User: A lysine in a loop of CD209 antigen-like protein E, from Ovalentaria, sits between acidic side chains of a nanobody designed against it.

The target is: LLCPTHWRYFKTKCYFVSTVKKNWTESRRACISEGADLVIINNHEEQSFVHGMLHKDQNAWIGLTDSLTEGVWMWVDKTPVTKSYWLPGQPNNYRGQDCGEMVQTDSGGKWNDDGCFSQQLWICEK

The starting nanobody is: QVQLQESGGGLVQAGGSLRLSCAASGNISSSDLMGWYRQAPGKERELVAGIVDPERIFYADSVKGRFTISRDNAKNTVYLQMNSLKPEDTAVYYCAVITDDISRGFMLRAYWGQGTQVTVSS

In silico complex, binder last:
Amino acid sequence: LLCPTHWRYFKTKCYFVSTVKKNWTESRRACISEGADLVIINNHEEQSFVHGMLHKDQNAWIGLTDSLTEGVWMWVDKTPVTKSYWLPGQPNNYRGQDCGEMVQTDSGGKWNDDGCFSQQLWICEK
Amino acid sequence: QVQLQESGGGLVQAGGSLRLSCAASGNISSSDLMGWYRQAPGKERELVAGIVDPERIFYADSVKGRFTISRDNAKNTVYLQMNSLKPEDTAVYYCAVITDDISRGFMLRAYWGQGTQVTVSS
């Protein structure tokens, strides 16, 4: 098998959507415990695939967080965001740690910033 | 605790070159991002260039082909070679290190230098 049971294969990687909710840091820890990390999205194909893993009423943490000051958003592998899919008006220029989630819109999946302590589903990639 | 020391800024004519250096002290992983951000008066701080390793190098579109970032892990130092400078490159340039903050459940942490002024006259 290309991926473990309950993981979905896409373009040389395996993806997992949780069935329970956790805050962002515990979600990341859960991915790391499986030899993965929270999902990173670099292009439209990845955005579409990852959004498609969710039901229409589901939001999920992705591997996106700001680094505290100046609203600098980074992926969990410490790379900068290149292509982005934020909801209109997001992210807001809020000091402190905020975390990124995939949310549903009429036009497909978008990113929203949320407090990192919120309980959400999460998506791992490996 | 990471501390960052920038050097190499200054005044230069348009078309000229400068080389910025930033030495980091403290615990820096070879997997951490080291890089440069800049902030012009009245603007938000923006990424200029970042490097994790030779295969993961990032540039702002406005500097691609003119600026080159490099990293010396033995010296914990990041360099920015800035060629073909334009008045639009005038800003305070900040060295940055992005690392994991293990004490906060692997949240990311940014460390910043004090900044070095680059002024490009026309």

How do they meet?

Advisor: Numbering sequentially along each chain, that lysine is the target's K78, paired with the nanobody's D32 and D100. The nanobody's CDR3 also reaches a target helix bearing W24 and R28. All structures are modelled, and every effect on binding comes from calculation, not experiment.

User: What do the nanobody mutations D32→Q in CDR1 and R104→Q in CDR3 do?

Advisor: D32 forms a salt bridge with the target's K78, and R104 hydrogen-bonds to its Q97. The mutant is predicted to bind worse. Neither glutamine keeps its predecessor's bond, so either loss could be responsible.

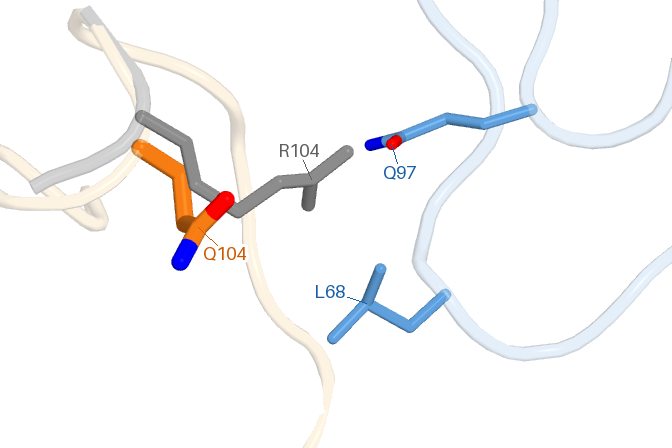
R104→Q near the target's L68 and Q97, with the old side chain gray, the new one orange and target residues blue. Only one of the repeated predictions is pictured each time, with dashes for its possible hydrogen bonds; the text follows the consensus of the predictions, so the two can differ.

User: And D32→Q with F58→H in CDR2 and L108→M in CDR3?

Advisor: Besides D32's bridge, F58 rests on the target's T79 and P80, and L108 on its T65. These mutations are predicted to weaken binding. The bridge disappears, H58 keeps only P80, and M108 shifts to M74 and V76. Lost framework contacts may also contribute.

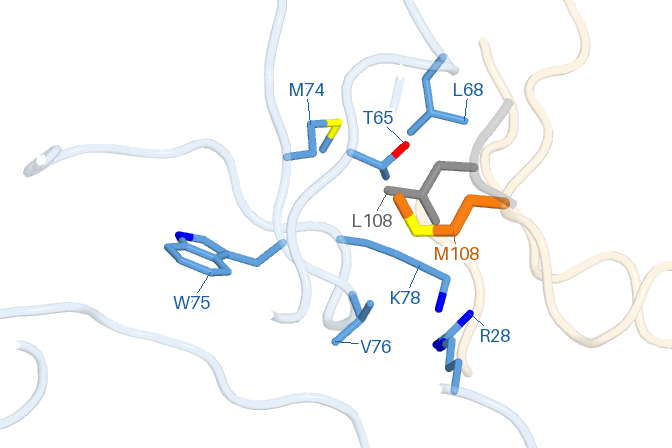
L108→M amid the target's T65, M74 and V76.

User: What about V52→I in CDR2 with F106→Y in CDR3?

Advisor: V52 grazes the target's K78; F106 lies against its R28, hydrogen-bonding to it through the backbone. The pair is predicted to strengthen binding and becomes the running best. Y106 keeps those contacts and adds the target's I32, while I52 brushes D77 through T79. Modest extra bulk probably improves the fit.

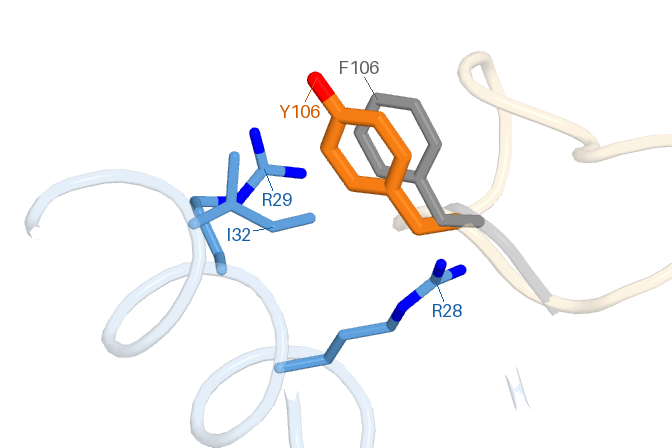
F106→Y beside the target's R28, R29 and I32.

User: From there, S31→D in CDR1, with D100→N and R109→Y in CDR3?

Advisor: S31 hydrogen-bonds to the target's K78, D100 bridges R28 and K78, and R109 skims L68. Binding is predicted to weaken. D31 retains only a backbone bond, Y109 finds no steady partner, and neutral N100 loses the salt bridges, a plausible cause.

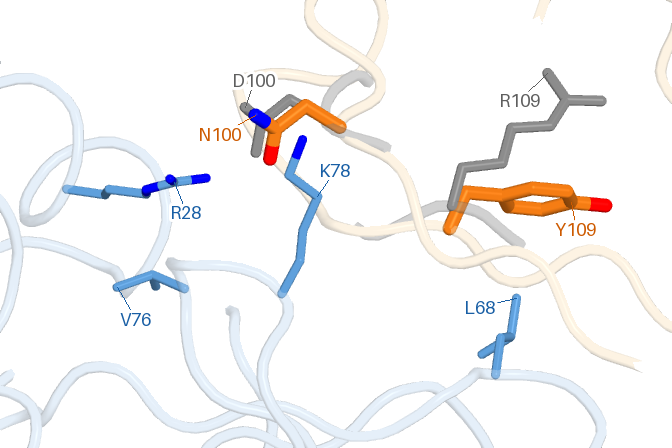
D100→N and R109→Y near the target's R28, L68 and K78.

User: Suppose CDR1 takes S31→N and L33→R, and CDR3 takes T99→A?

Advisor: S31 bonds to the target's K78, which L33 and T99 only brush. This mutant is predicted to bind better and takes over as the running best. R33 lies along K78 and hydrogen-bonds to its backbone, perhaps outweighing the loss of the bonds from nanobody positions 31 and 32. A99 remains peripheral.

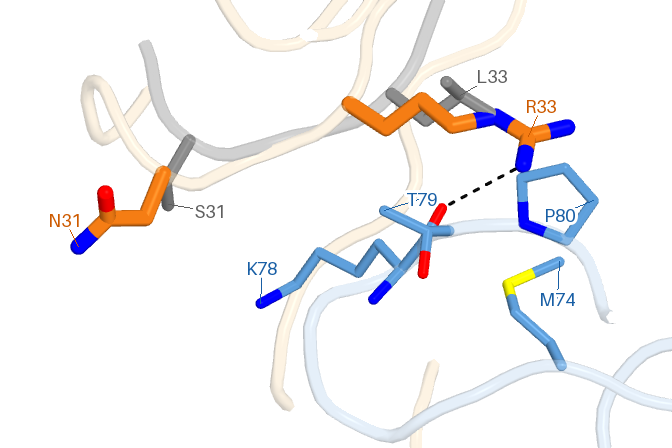
L33→R and S31→N around the target's M74, K78 and P80.

User: How about F58→W, A99→M and D100→Y?

Advisor: F58 covers the target's T79 and P80, A99 grazes K78, and D100 pairs with R28 and K78. The mutant is predicted to bind far worse. W58 and M99 keep similar contacts. Y100 bonds to the backbone of the target's V76, but presumably cannot replace a negative charge between positive side chains.

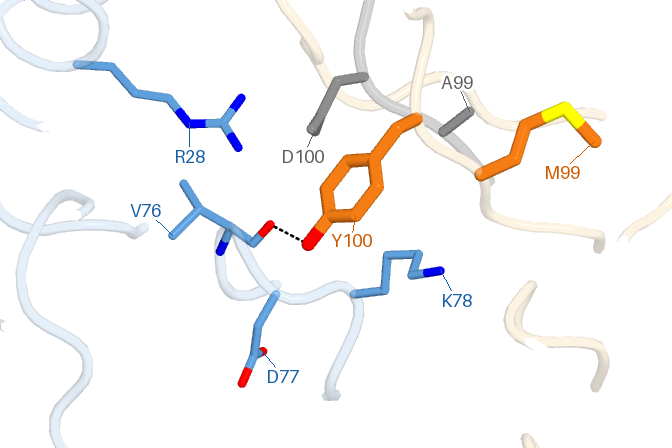
D100→Y and A99→M near the target's R28, V76 and K78.

User: And R33→Y, F58→W and D100→P?

Advisor: R33 holds the target's K78, F58 meets T79 and P80, and D100 supplies its salt bridges. Together they are predicted to weaken binding greatly. No reliable bound arrangement emerges, so contacts cannot explain why, though proline removes the charge and constrains the loop.

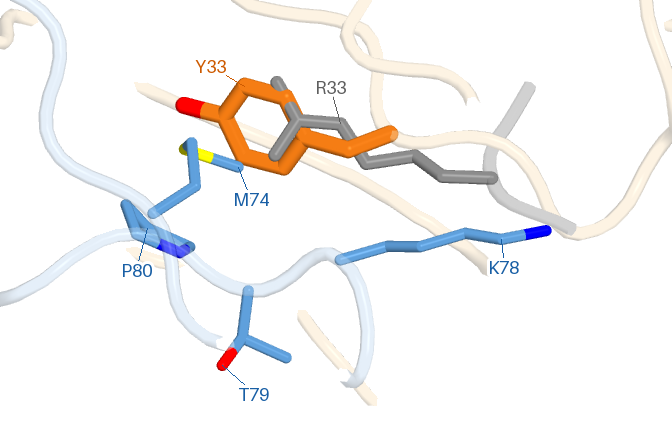
R33→Y by the target's M74, K78 and P80.

User: What happens with I52→Q and Y106→E?

Advisor: I52 now leans on the target's K78, and Y106 spans R28, R29 and I32. Far worse binding is predicted, with the nanobody's placement uncertain. Glutamate might seem suited to arginines, but this patch may need a ring's broad surface; Q52 could also be responsible.

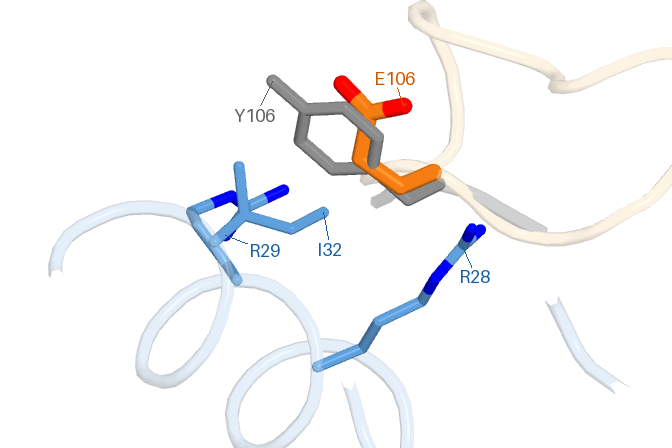
Y106→E beside the target's R28, R29 and I32.

User: What of I102→Y and R109→Y, both in CDR3?

Advisor: I102 just reaches the target's R29, and R109 its L68. The pair is predicted to bind worse. Y109 settles against L68, while Y102 has no lasting partner. The contacts offer little explanation.

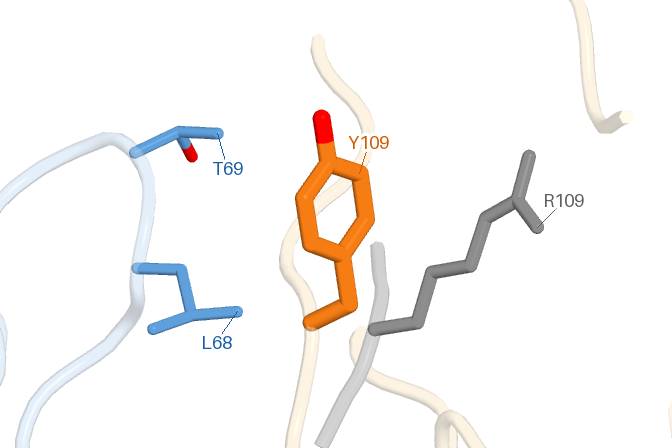
R109→Y near the target's L68 and T69.

User: And D32→N, F58→T and I102→P?

Advisor: D32 now only skims the target's K78, F58 covers T79 and P80, and I102 grazes R29. These are predicted to weaken binding sharply. N32 changes little, the smaller T58 loses T79, and P102 makes no steady contact. Reduced packing or a distorted CDR3 could be the cause.

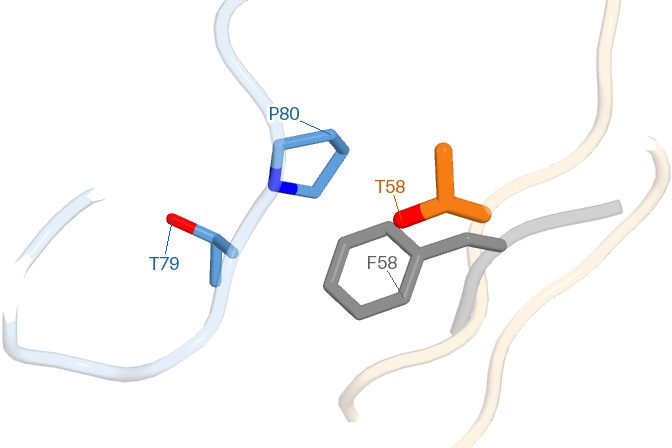
F58→T by the target's T79 and P80.

User: How does D32→P fare with R56→K in CDR2 and L108→Y?

Advisor: D32 brushes the target's K78, R56 bridges D77, and L108 nestles among T65, L68, M74 and K78. The mutant is predicted to bind much worse. Yet K56 keeps the bridge, and Y108 adds hydrogen bonds to the target backbone at W75 and V76. Crowding or proline strain is possible, but the contacts leave the drop unexplained.

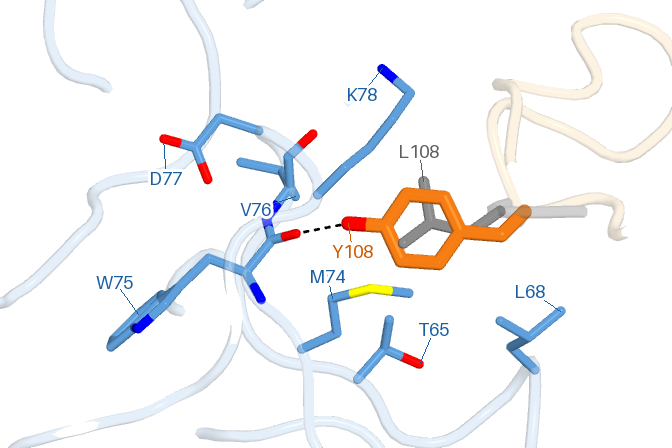
L108→Y among the target's L68, M74, W75 and V76.

User: What about M107→W in CDR3 with R109→Y?

Advisor: M107 sits against the target's W24 and T25; R109 skims L68. This combination is predicted to weaken binding. W107 extends to the target's S67, C99 and C116, Y109 stays marginal, and the nanobody's L108 loses T65. Wider contact alone is apparently insufficient.

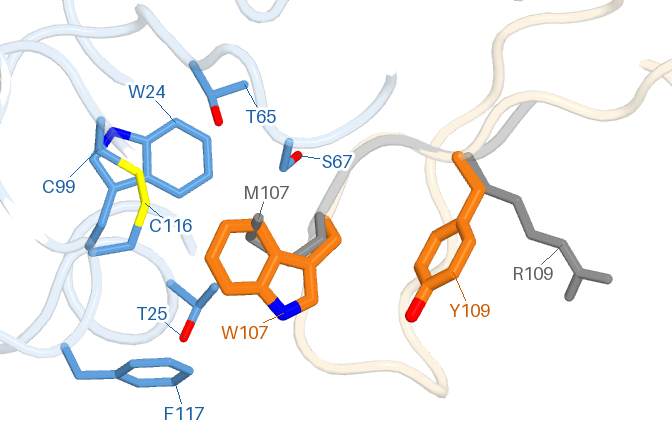
M107→W and R109→Y, with the target's W24, T25 and C116.

User: And I102→Y, M107→W and R109→Y together?

Advisor: The old residues graze the target's R29, rest on W24 and T25, and skim L68, respectively. The trio is predicted to bind better, making it the running best. Y102 now meets the target's I32, and W107 reaches Q97 and F117 as well; Y109 remains marginal. Since leaving out either Y102 or W107 gives predicted weakening, they seem to cooperate, perhaps by seating CDR3 along the helix.

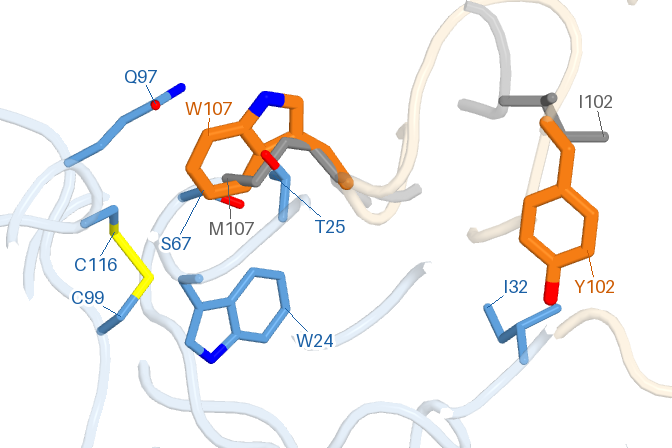
M107→W and I102→Y against the target's W24, I32 and Q97.

User: On that background, R33→Y, R56→N and Y106→E?

Advisor: R33 bonds to the target's K78, R56 now only brushes D77 and T79, and Y106 covers T25, R28, R29 and I32. Binding is predicted to weaken greatly, and the model finds no trustworthy placement. Losing R33's bond or Y106's ring may be why.

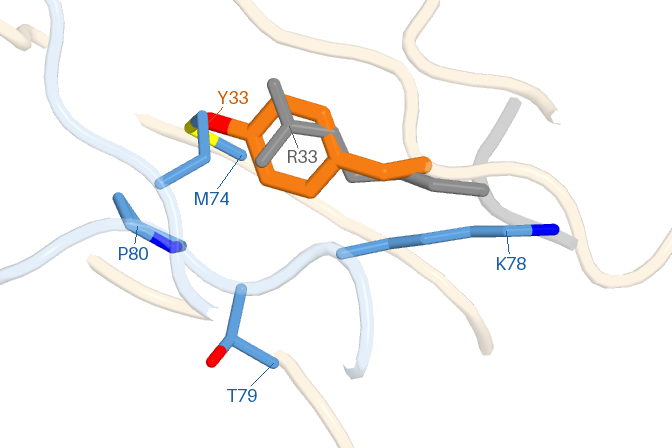
R33→Y near the target's K78, T79 and P80.

User: What about D100→L, Y102→S and Y106→F?

Advisor: D100 bridges the target's R28 and K78, Y102 touches I32, and Y106 lies along the helix. This mutant is predicted to bind far worse, without a dependable bound structure. The starting nanobody accommodates F106, so suspicion falls more on the lost charge or the lost Y102 ring.

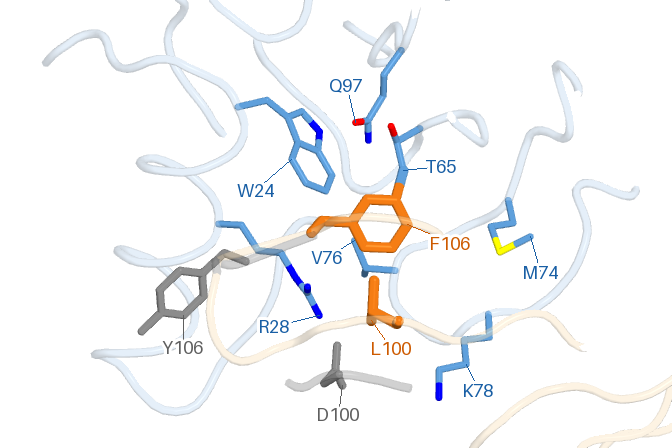
Y106→F and D100→L near the target's W24, R28 and K78.

User: And I98→V, D100→Q and A110→L, all in CDR3?

Advisor: I98 contacts the target's L68, M74 and K78, D100 bridges R28 and K78, and A110 grazes L68. They are predicted to weaken binding. L110 gains the target's V72 and M74, but V98 loses L68 and Q100 keeps only a hydrogen bond to R28, probably a poor exchange for salt bridges.

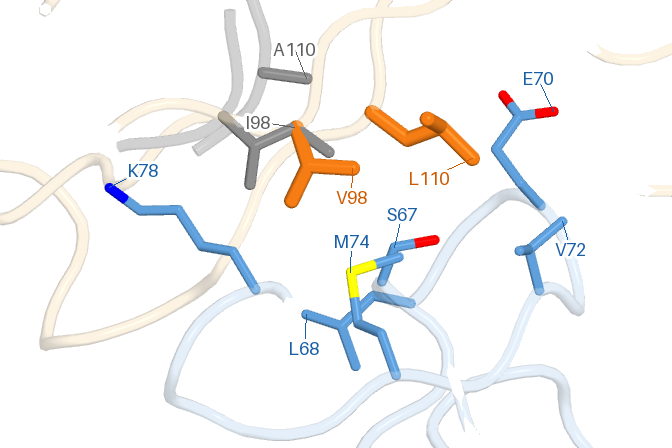
I98→V and A110→L among the target's L68, V72 and M74.

User: Which design is best overall?

Advisor: The one carrying S31→N, L33→R, V52→I, T99→A, I102→Y, F106→Y, M107→W and R109→Y. It is predicted to bind far better than the start, with a confidently modelled interface.

Its sequence is: QVQLQESGGGLVQAGGSLRLSCAASGNISSNDRMGWYRQAPGKERELVAGIIDPERIFYADSVKGRFTISRDNAKNTVYLQMNSLKPEDTAVYYCAVIADDYSRGYWLYAYWGQGTQVTVSS

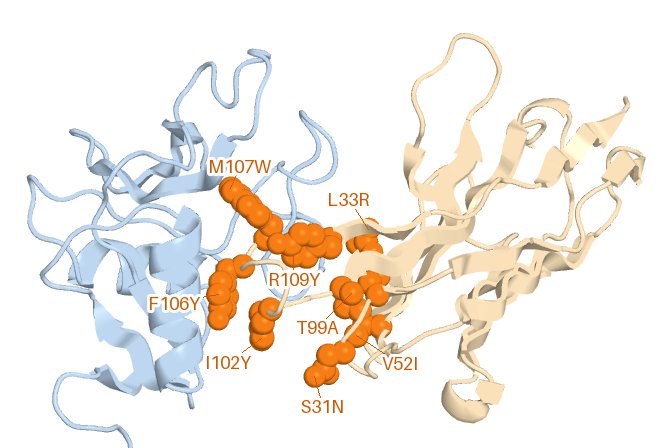
The final complex, with the target pale blue, the nanobody pale orange and side chains differing from the start as orange spheres.

User: So what does this target want from a binder?

Advisor: The predictions favor a negative charge, the nanobody's D100, between the target's R28 and K78. Around K78 they favor the nanobody's R33 bonding to the backbone, with aliphatic I52, I98 and L108 packed alongside, and F58 over the target's T79 and P80. Along the target's helix they favor aromatic rings: Y106 across R28, with Y102 on I32 and W107 by W24 introduced together.

They disfavor mutants that neutralize D100, put glutamate at 106, exchange R33 for tyrosine or introduce prolines into these loops. Those mutations always come with others, so individual blame remains an inference.